# Editing a nanobody against an acyl carrier protein

The target is an acyl carrier protein from Flavobacteriaceae.

Target sequence: MPEKNIQEIIQASFTKILGHDDFELKNETTAKDIDGWDSITHMMIINDIEEKLGIKFKLMDLMGLKNIEDLNHIISSKLG

Starting nanobody, numbered sequentially along the chain: EVQLVESGGGLVQAGGSLRLSCVASGITIEGDILAWYRQPPGNERDWVATIDDEATAYADSVKGRFTVSRDNAKNTLYLQMNSLEPEDTATYYCWDMQKNIWGQGTLVTVSS

The two are predicted to dock like this:
């Protein structure tokens, strides 16, 4: 899957779960930067990304996630 | 037919213990990331604990007092709650993150 499509998919998952697109997904972006991103919507976004990309996250992958850079690294590692 | 059903809630005095169960039917929980959340009266749903096949994680407010576990053969998720405090009063929900299925909740009331 092309890398540009992965970024568009991540953007789509955030927009779908949060119900708005008033945000920018930069490497340093965290939950504090985006309205509606809390512990529940976080896991719903992760689930949506799993479905769209056909990957499966482990709890250890998700522990320590601080920002979008961390998310991108984990996704890249799952896609190989 | 697909559901998660919590049980084990009730009234308990501060310092007491309860064990919550979450039984899955219509799905298999093995291999999934599973969580407990709680909703105190008049408040939003808060994360409590998460478990998968290899690891667990806990909210700071419950570390050392609560233990999440599961029994894949019984298709059941558990939450052992010790040293309960009045602030633990809430409706407790289980969640299968990967299937996005919530239980209906079980009420825990901790009296002082």
């Amino acid at each position: 899957m092309p890398e540009k499509n992965i970024q568009e998919i991540i953007q789509a998952s955030f927009t779908k779960i949060l119900g708005h697109d008033d945000f920018e997904l930069k490497n340093e972006t965290t939950a504090k930067d985006i309205d509606g991103w809390d512990s529940i919507t976080h896991m719903m976004i992760i689930n949506d990304i799993e479905e769209k990309l056909g990957i499966k996250f482990k709890l250890m992958d998700l522990m320590g996630l601080k920002n979008i850079e961390d998310l991108n690294h984990i996704i890249s590692s799952k896609l190989g | 037919e697909v559901q998660l059903v919590e049980s084990g809630g009730g009234l308990v005095q501060a310092g007491g213990s309860l064990r919550l169960s979450c039984v899955a039917s219509g799905i298999t929980i093995e291999g999934d990331i599973l969580a407990w959340y709680r909703q105190p009266p008049g408040n939003e749903r808060d994360w409590v604990a998460t478990i998968d096949d290899e690891a667990t994680a806990y909210a700071d407010s419950v570390k050392g007092r609560f233990t999440v576990s599961r029994d894949n053969a019984k298709n059941t998720l558990y939450l052992q709650m010790n040293s309960l405090e009045p602030e633990d009063t809430a409706t407790y929900y289980c969640w299968d993150m990967q299937k996005n299925i919530w239980g209906q909740g079980t009420l825990v009331t901790v009296s002082s």

All structures and binding outcomes here are computed predictions, and none comes from an experiment.

## Design 1: D52->E

In the binder's CDR2, D52 lies against target L59 and hydrogen bonds to its backbone. The bottom line on D52->E is poorer predicted binding.

The model cannot place this binder reliably, so there are no new contacts to inspect. Glutamate keeps the charge but adds a carbon, which suggests that reach matters here. D52 stays.

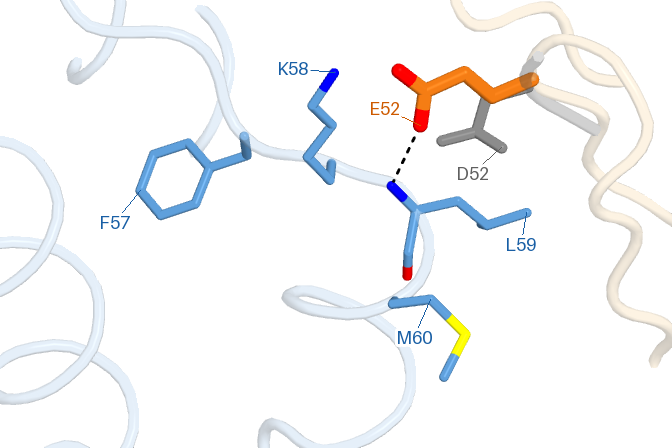
D52->E near target F57, K58, L59 and M60, with the old side chain gray, the new one orange and target residues blue. Here and below, any dashes link polar atoms that lie close in one sampled model; the description keeps to bonds found in a majority of the models.

## Design 2: T56->I

T56, also in CDR2, only grazes target L59 and M63. The binder with T56->I is a predicted hit comparable to the starting design.

Isoleucine makes the same marginal contacts. Extra hydrophobic surface probably earns little unless it is buried, and the edit is dropped.

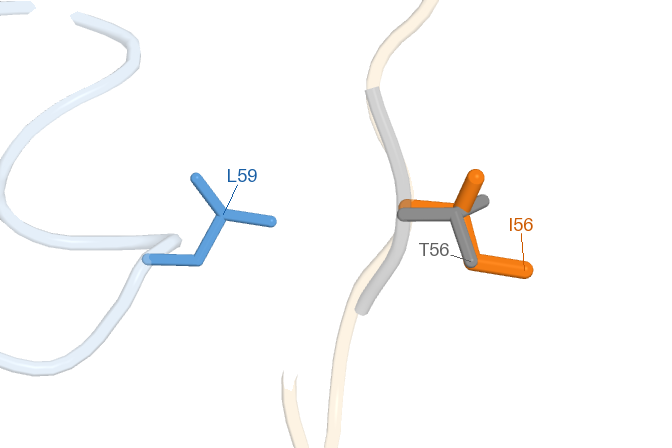
T56->I beside target L59.

## Design 3: T56->V

This edit swaps the hydroxyl of the same threonine, at the fringe of target L59 and M63, for a methyl. On evaluation, the binder is predicted to bind about as strongly as the starting design.

Valine also just brushes both residues, so the hydroxyl seems to matter little. The starting sequence remains the best design so far.

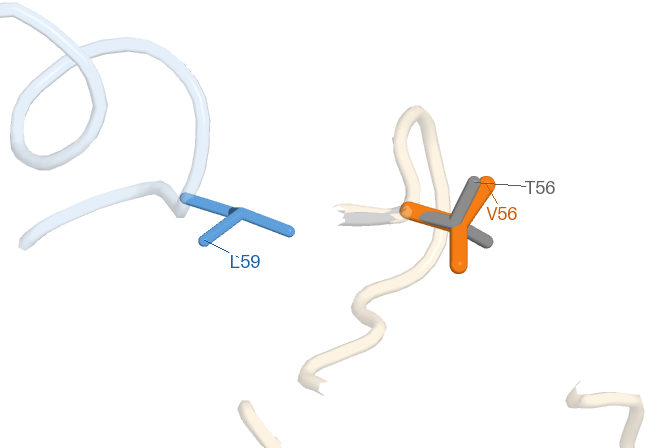
T56->V beside target L59.

## Design 4: I33->M + Q98->R

I33 in CDR1 rests on target K58, while Q98 in CDR3 hydrogen bonds to target E50 and contacts K56. Predicted binding under I33->M + Q98->R is improved.

M33 reaches target L59 and L62 as well as K58. R98 forms a salt bridge with target E50, hydrogen bonds to the backbone of F57 and bonds through its own backbone to N47, though it lies against the like-charged K56. Elsewhere, binder E54 and A57 gain contact with target K58 and L59 respectively, while binder G31 loses its bond to K56 and R45 leaves I40.

Wider hydrophobic coverage and the new polar contacts are both plausible causes, but this design cannot separate them. Both edits are carried forward.

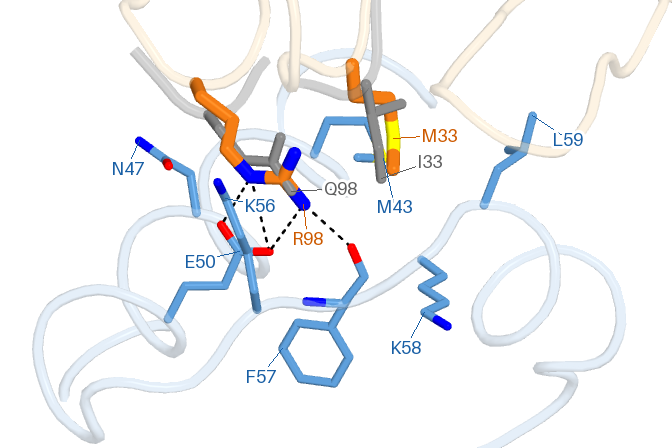
I33->M + Q98->R among target M43, N47, E50, K56, F57, K58 and L59.

## Design 5: D52->V

Binder D52 still holds the backbone of target L59. The bottom line on D52->V is far poorer predicted binding than the best design so far.

Valine touches L59, but its side chain cannot hydrogen bond. Binder M33 also loses target K58 and L59, and framework Y37 loses its bond to target S39. Together with the glutamate result, this suggests that a short hydrogen bond acceptor at 52 helps seat the whole binder. D52 is retained.

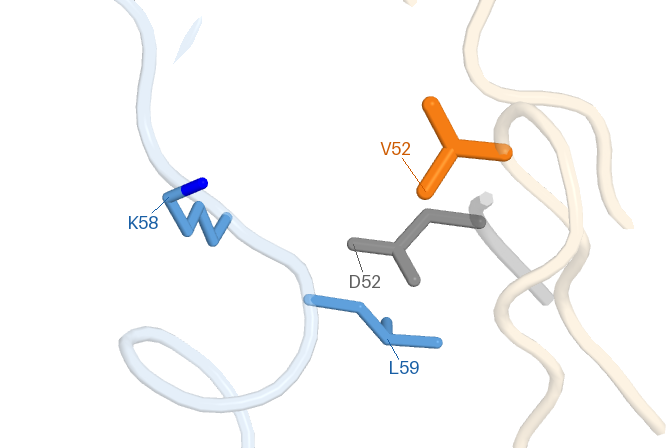
D52->V beside target K58 and L59.

## Design 6: G31->D + R98->I

G31 in CDR1 now only skims target K56, while binder R98 engages N47, E50, K56 and F57. The binder with G31->D + R98->I is predicted to be a far weaker hit than the best design so far.

No trustworthy bound arrangement emerges, so contacts cannot explain the drop. The new charge at 31, the branched hydrophobic residue at 98, or both could be responsible. Neither is kept.

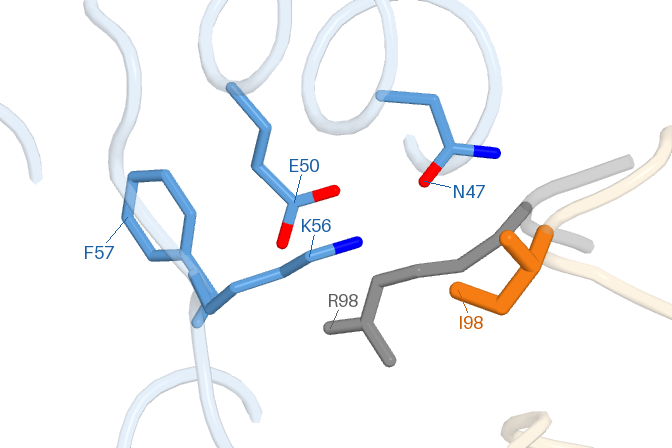
R98->I near target N47, E50, K56 and F57.

## Design 7: G31->N

Here binder G31, with its faint contact to target K56, changes alone. Once evaluated, this binder is expected to bind about as strongly as the best design so far.

Asparagine scarcely meets K56 either. The position apparently has room for a side chain but offers it little to do, and glycine stays.

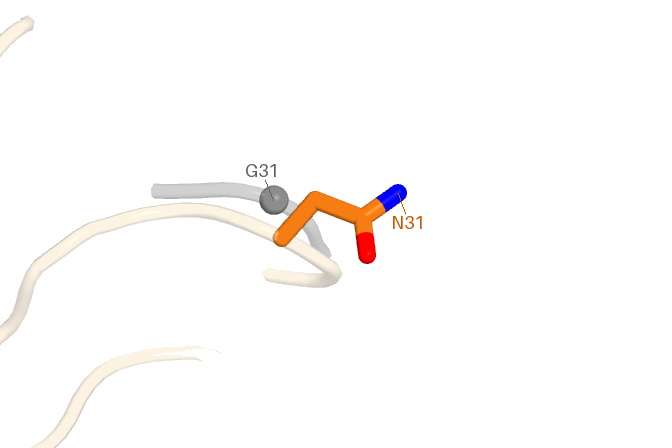
G31->N, with no target residue close enough to be drawn.

## Design 8: A55->L

A55 in CDR2 sits against target L59 and M60. Under A55->L, modelled binding is impaired.

Leucine keeps both contacts and adds target M63, but the charges around target K58 rearrange. Binder E54 loses its salt bridge there, D52 and D53 each gain one, and the positive R98 comes close. Binder A57 also loses target L59. The added bulk may shift the loop at a cost that outweighs the new contacts, and alanine stays.

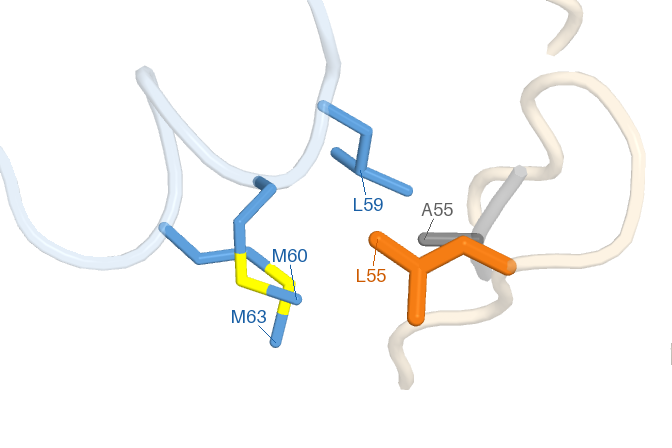
A55->L beside target L59, M60 and M63.

## Design 9: G31->V + A57->V

Binder G31 lies at the edge of target K56, and A57 in CDR2 contacts target L59 and M63. The bottom line on this pair is that predicted binding is essentially unaffected.

V31 has no lasting contact, and V57 keeps alanine's partners. Binder D53 gains a salt bridge with target K58, and the charge of R98 no longer crowds target K56, without evident benefit. Both valines seem tolerated, but neither is adopted.

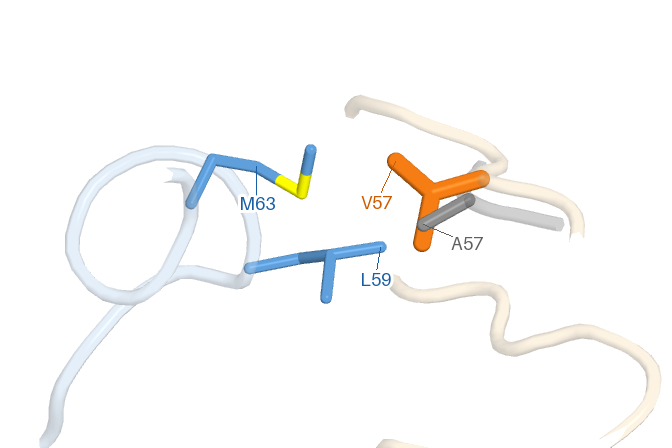
A57->V beside target L59 and M63.

## Design 10: M97->I

M97 in CDR3 leans on M43 in a target helix. The binder with M97->I is a stronger predicted hit than the best design so far.

Isoleucine keeps the M43 contact, and its backbone hydrogen bonds to target N47. A beta-branched side chain is less flexible than methionine and may steady the loop in a shape suited to that bond. The edit is carried forward.

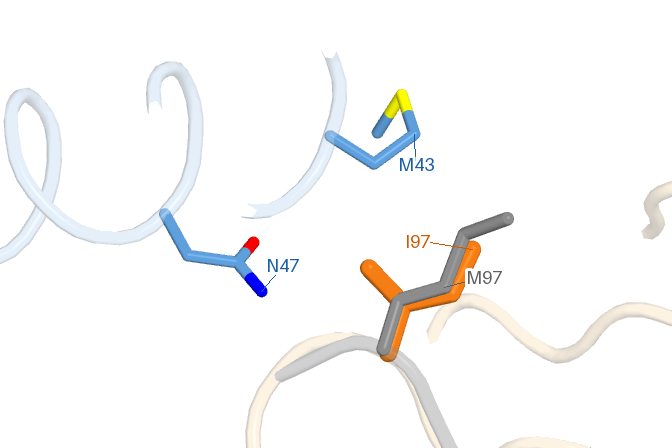
M97->I beside target M43 and N47.

## Design 11: R98->S

Binder R98 pairs with target E50, lies along K56 and bonds to the backbone of F57. Evaluation of R98->S predicts a binder about as strong as the best design so far.

Serine gives up all those contacts and merely brushes target N47, so the contacts do not explain the tie. Perhaps arginine's gains are offset by the cost of stripping water from a long, charged side chain and holding it still. R98 stays, although its salt bridge appears dispensable.

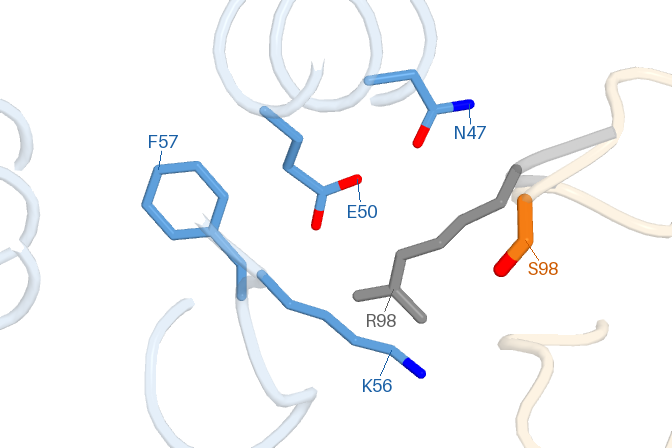
R98->S near target N47, E50, K56 and F57.

## Design 12: M33->Y

Binder M33 spans target K58, L59 and L62. Under M33->Y, computed binding is impaired.

Tyrosine keeps L62 but turns toward target M43, E50 and F57, hydrogen bonding to E50 and the F57 backbone. Binder R98 loses its own bond to F57, and A57 loses target L59. The new bonds probably fail to repay the lost fit around K58 and L59. Methionine stays.

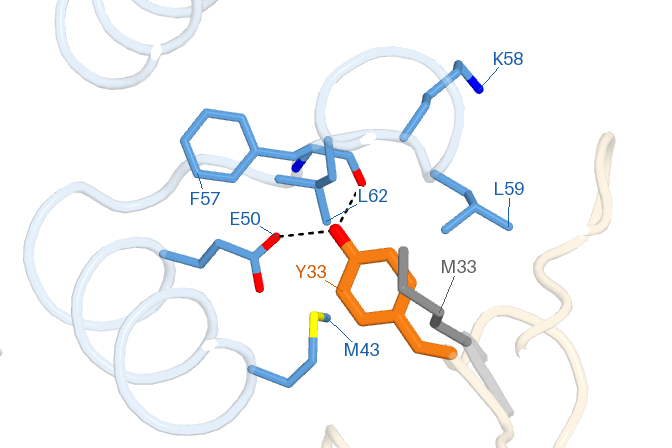
M33->Y among target M43, E50, F57, K58, L59 and L62.

## Design 13: N100->Y

N100 in CDR3 makes only glancing contact with target M44. The bottom line on N100->Y is improved predicted binding.

Tyrosine lies against target M44 and N47 and hydrogen bonds to N47. Meanwhile, binder Y37 trades a hydrogen bond to target S39 for close packing. A broad ring with a polar tip likely suits this part of the helix, where a methionine neighbours an amide. Y100 joins the best design so far.

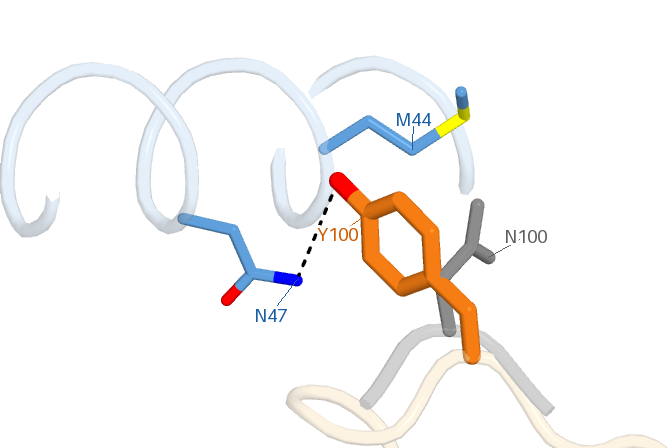
N100->Y beside target M44 and N47.

## Design 14: M33->L

Binder M33 still covers target K58, L59 and L62. The binder with M33->L is modelled as a weaker hit than the best design so far.

Leucine retains only L59. It is hydrophobic too, but shorter and branched, so methionine's advantage probably lies in reach and flexibility. The edit is dropped.

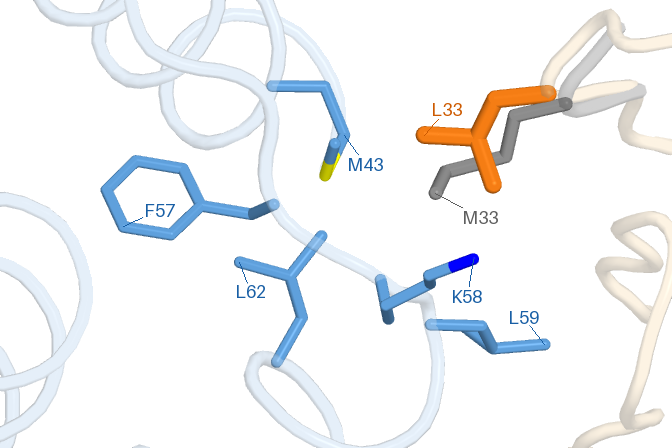
M33->L among target M43, F57, K58, L59 and L62.

## Design 15: T56->V

Binder T56 remains on the margin of target L59 and M63, now with CDR1 and CDR3 altered. Evaluated in this setting, T56->V is predicted to bind about as strongly as the best design so far.

Valine is just as peripheral, and binder Y37 loses its packing against target S39 at no clear cost. Position 56 again seems to contribute little, and threonine stays.

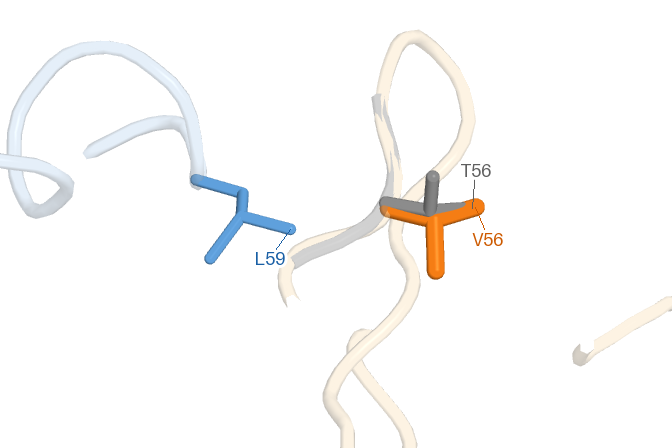
T56->V beside target L59.

## Design 16: M33->I + R98->V

Binder M33, which contacts target K58, L59 and L62, reverts to isoleucine, while valine replaces R98 beside target E50, K56 and F57. Predicted binding under this pair is severely impaired.

I33 hardly reaches target F57 and L62, V98 only grazes N47, and binder I97 loses its backbone bond to N47. Lost reach at 33 would agree with the leucine result. Since serine is tolerated at 98, a beta-branched residue there may disturb the loop, but neither edit is isolated. Both are discarded.

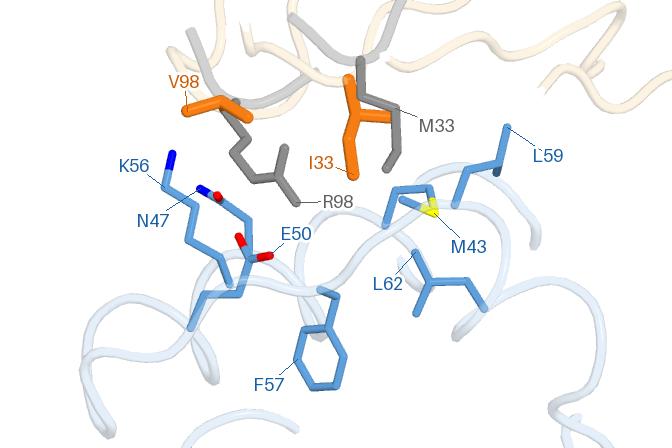
M33->I + R98->V among target M43, N47, E50, K56, F57, L59 and L62.

## The final design: I33->M + M97->I + Q98->R + N100->Y

Design 13 is the best overall, with a confidently modelled interface and far better predicted binding than the start.

Final sequence: EVQLVESGGGLVQAGGSLRLSCVASGITIEGDMLAWYRQPPGNERDWVATIDDEATAYADSVKGRFTVSRDNAKNTLYLQMNSLEPEDTATYYCWDIRKYIWGQGTLVTVSS

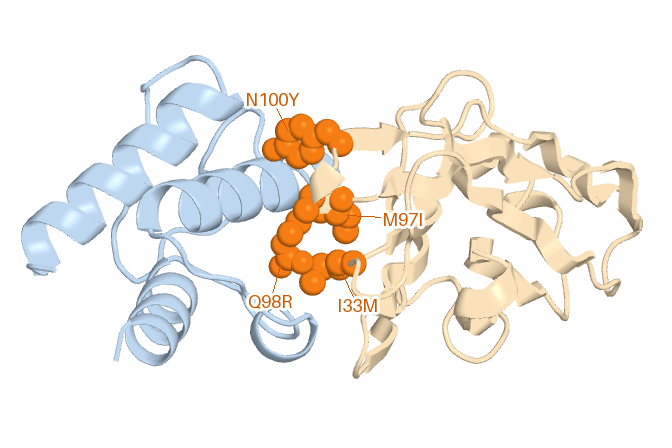
The final complex, with the target pale blue, the binder pale orange and the side chains that differ from the start as orange spheres.

## What this target wants from a binder

The predictions favor hydrophobic coverage of two target patches, supported by hydrogen bonds. On the helix bearing I40, M43, M44 and N47, they favor isoleucine at binder position 97 and tyrosine at 100. Binder Y37, R45, W95 and W102 also cover this helix, though no edit tests them.

On the target stretch from K58 to M63, they favor a long, flexible methionine at binder position 33, a short aspartate at 52 to hold the L59 backbone, and a small alanine at 55. Positions 31, 56 and 57 tolerate some change without gain, and 98 accepts arginine or serine.

The predictions argue against glutamate or valine at 52, leucine at 55, and leucine or tyrosine at 33. Isoleucine and valine at 98 are suspect, although each appears only alongside another edit. Added contacts seem to help only when the existing fit around target L59 survives.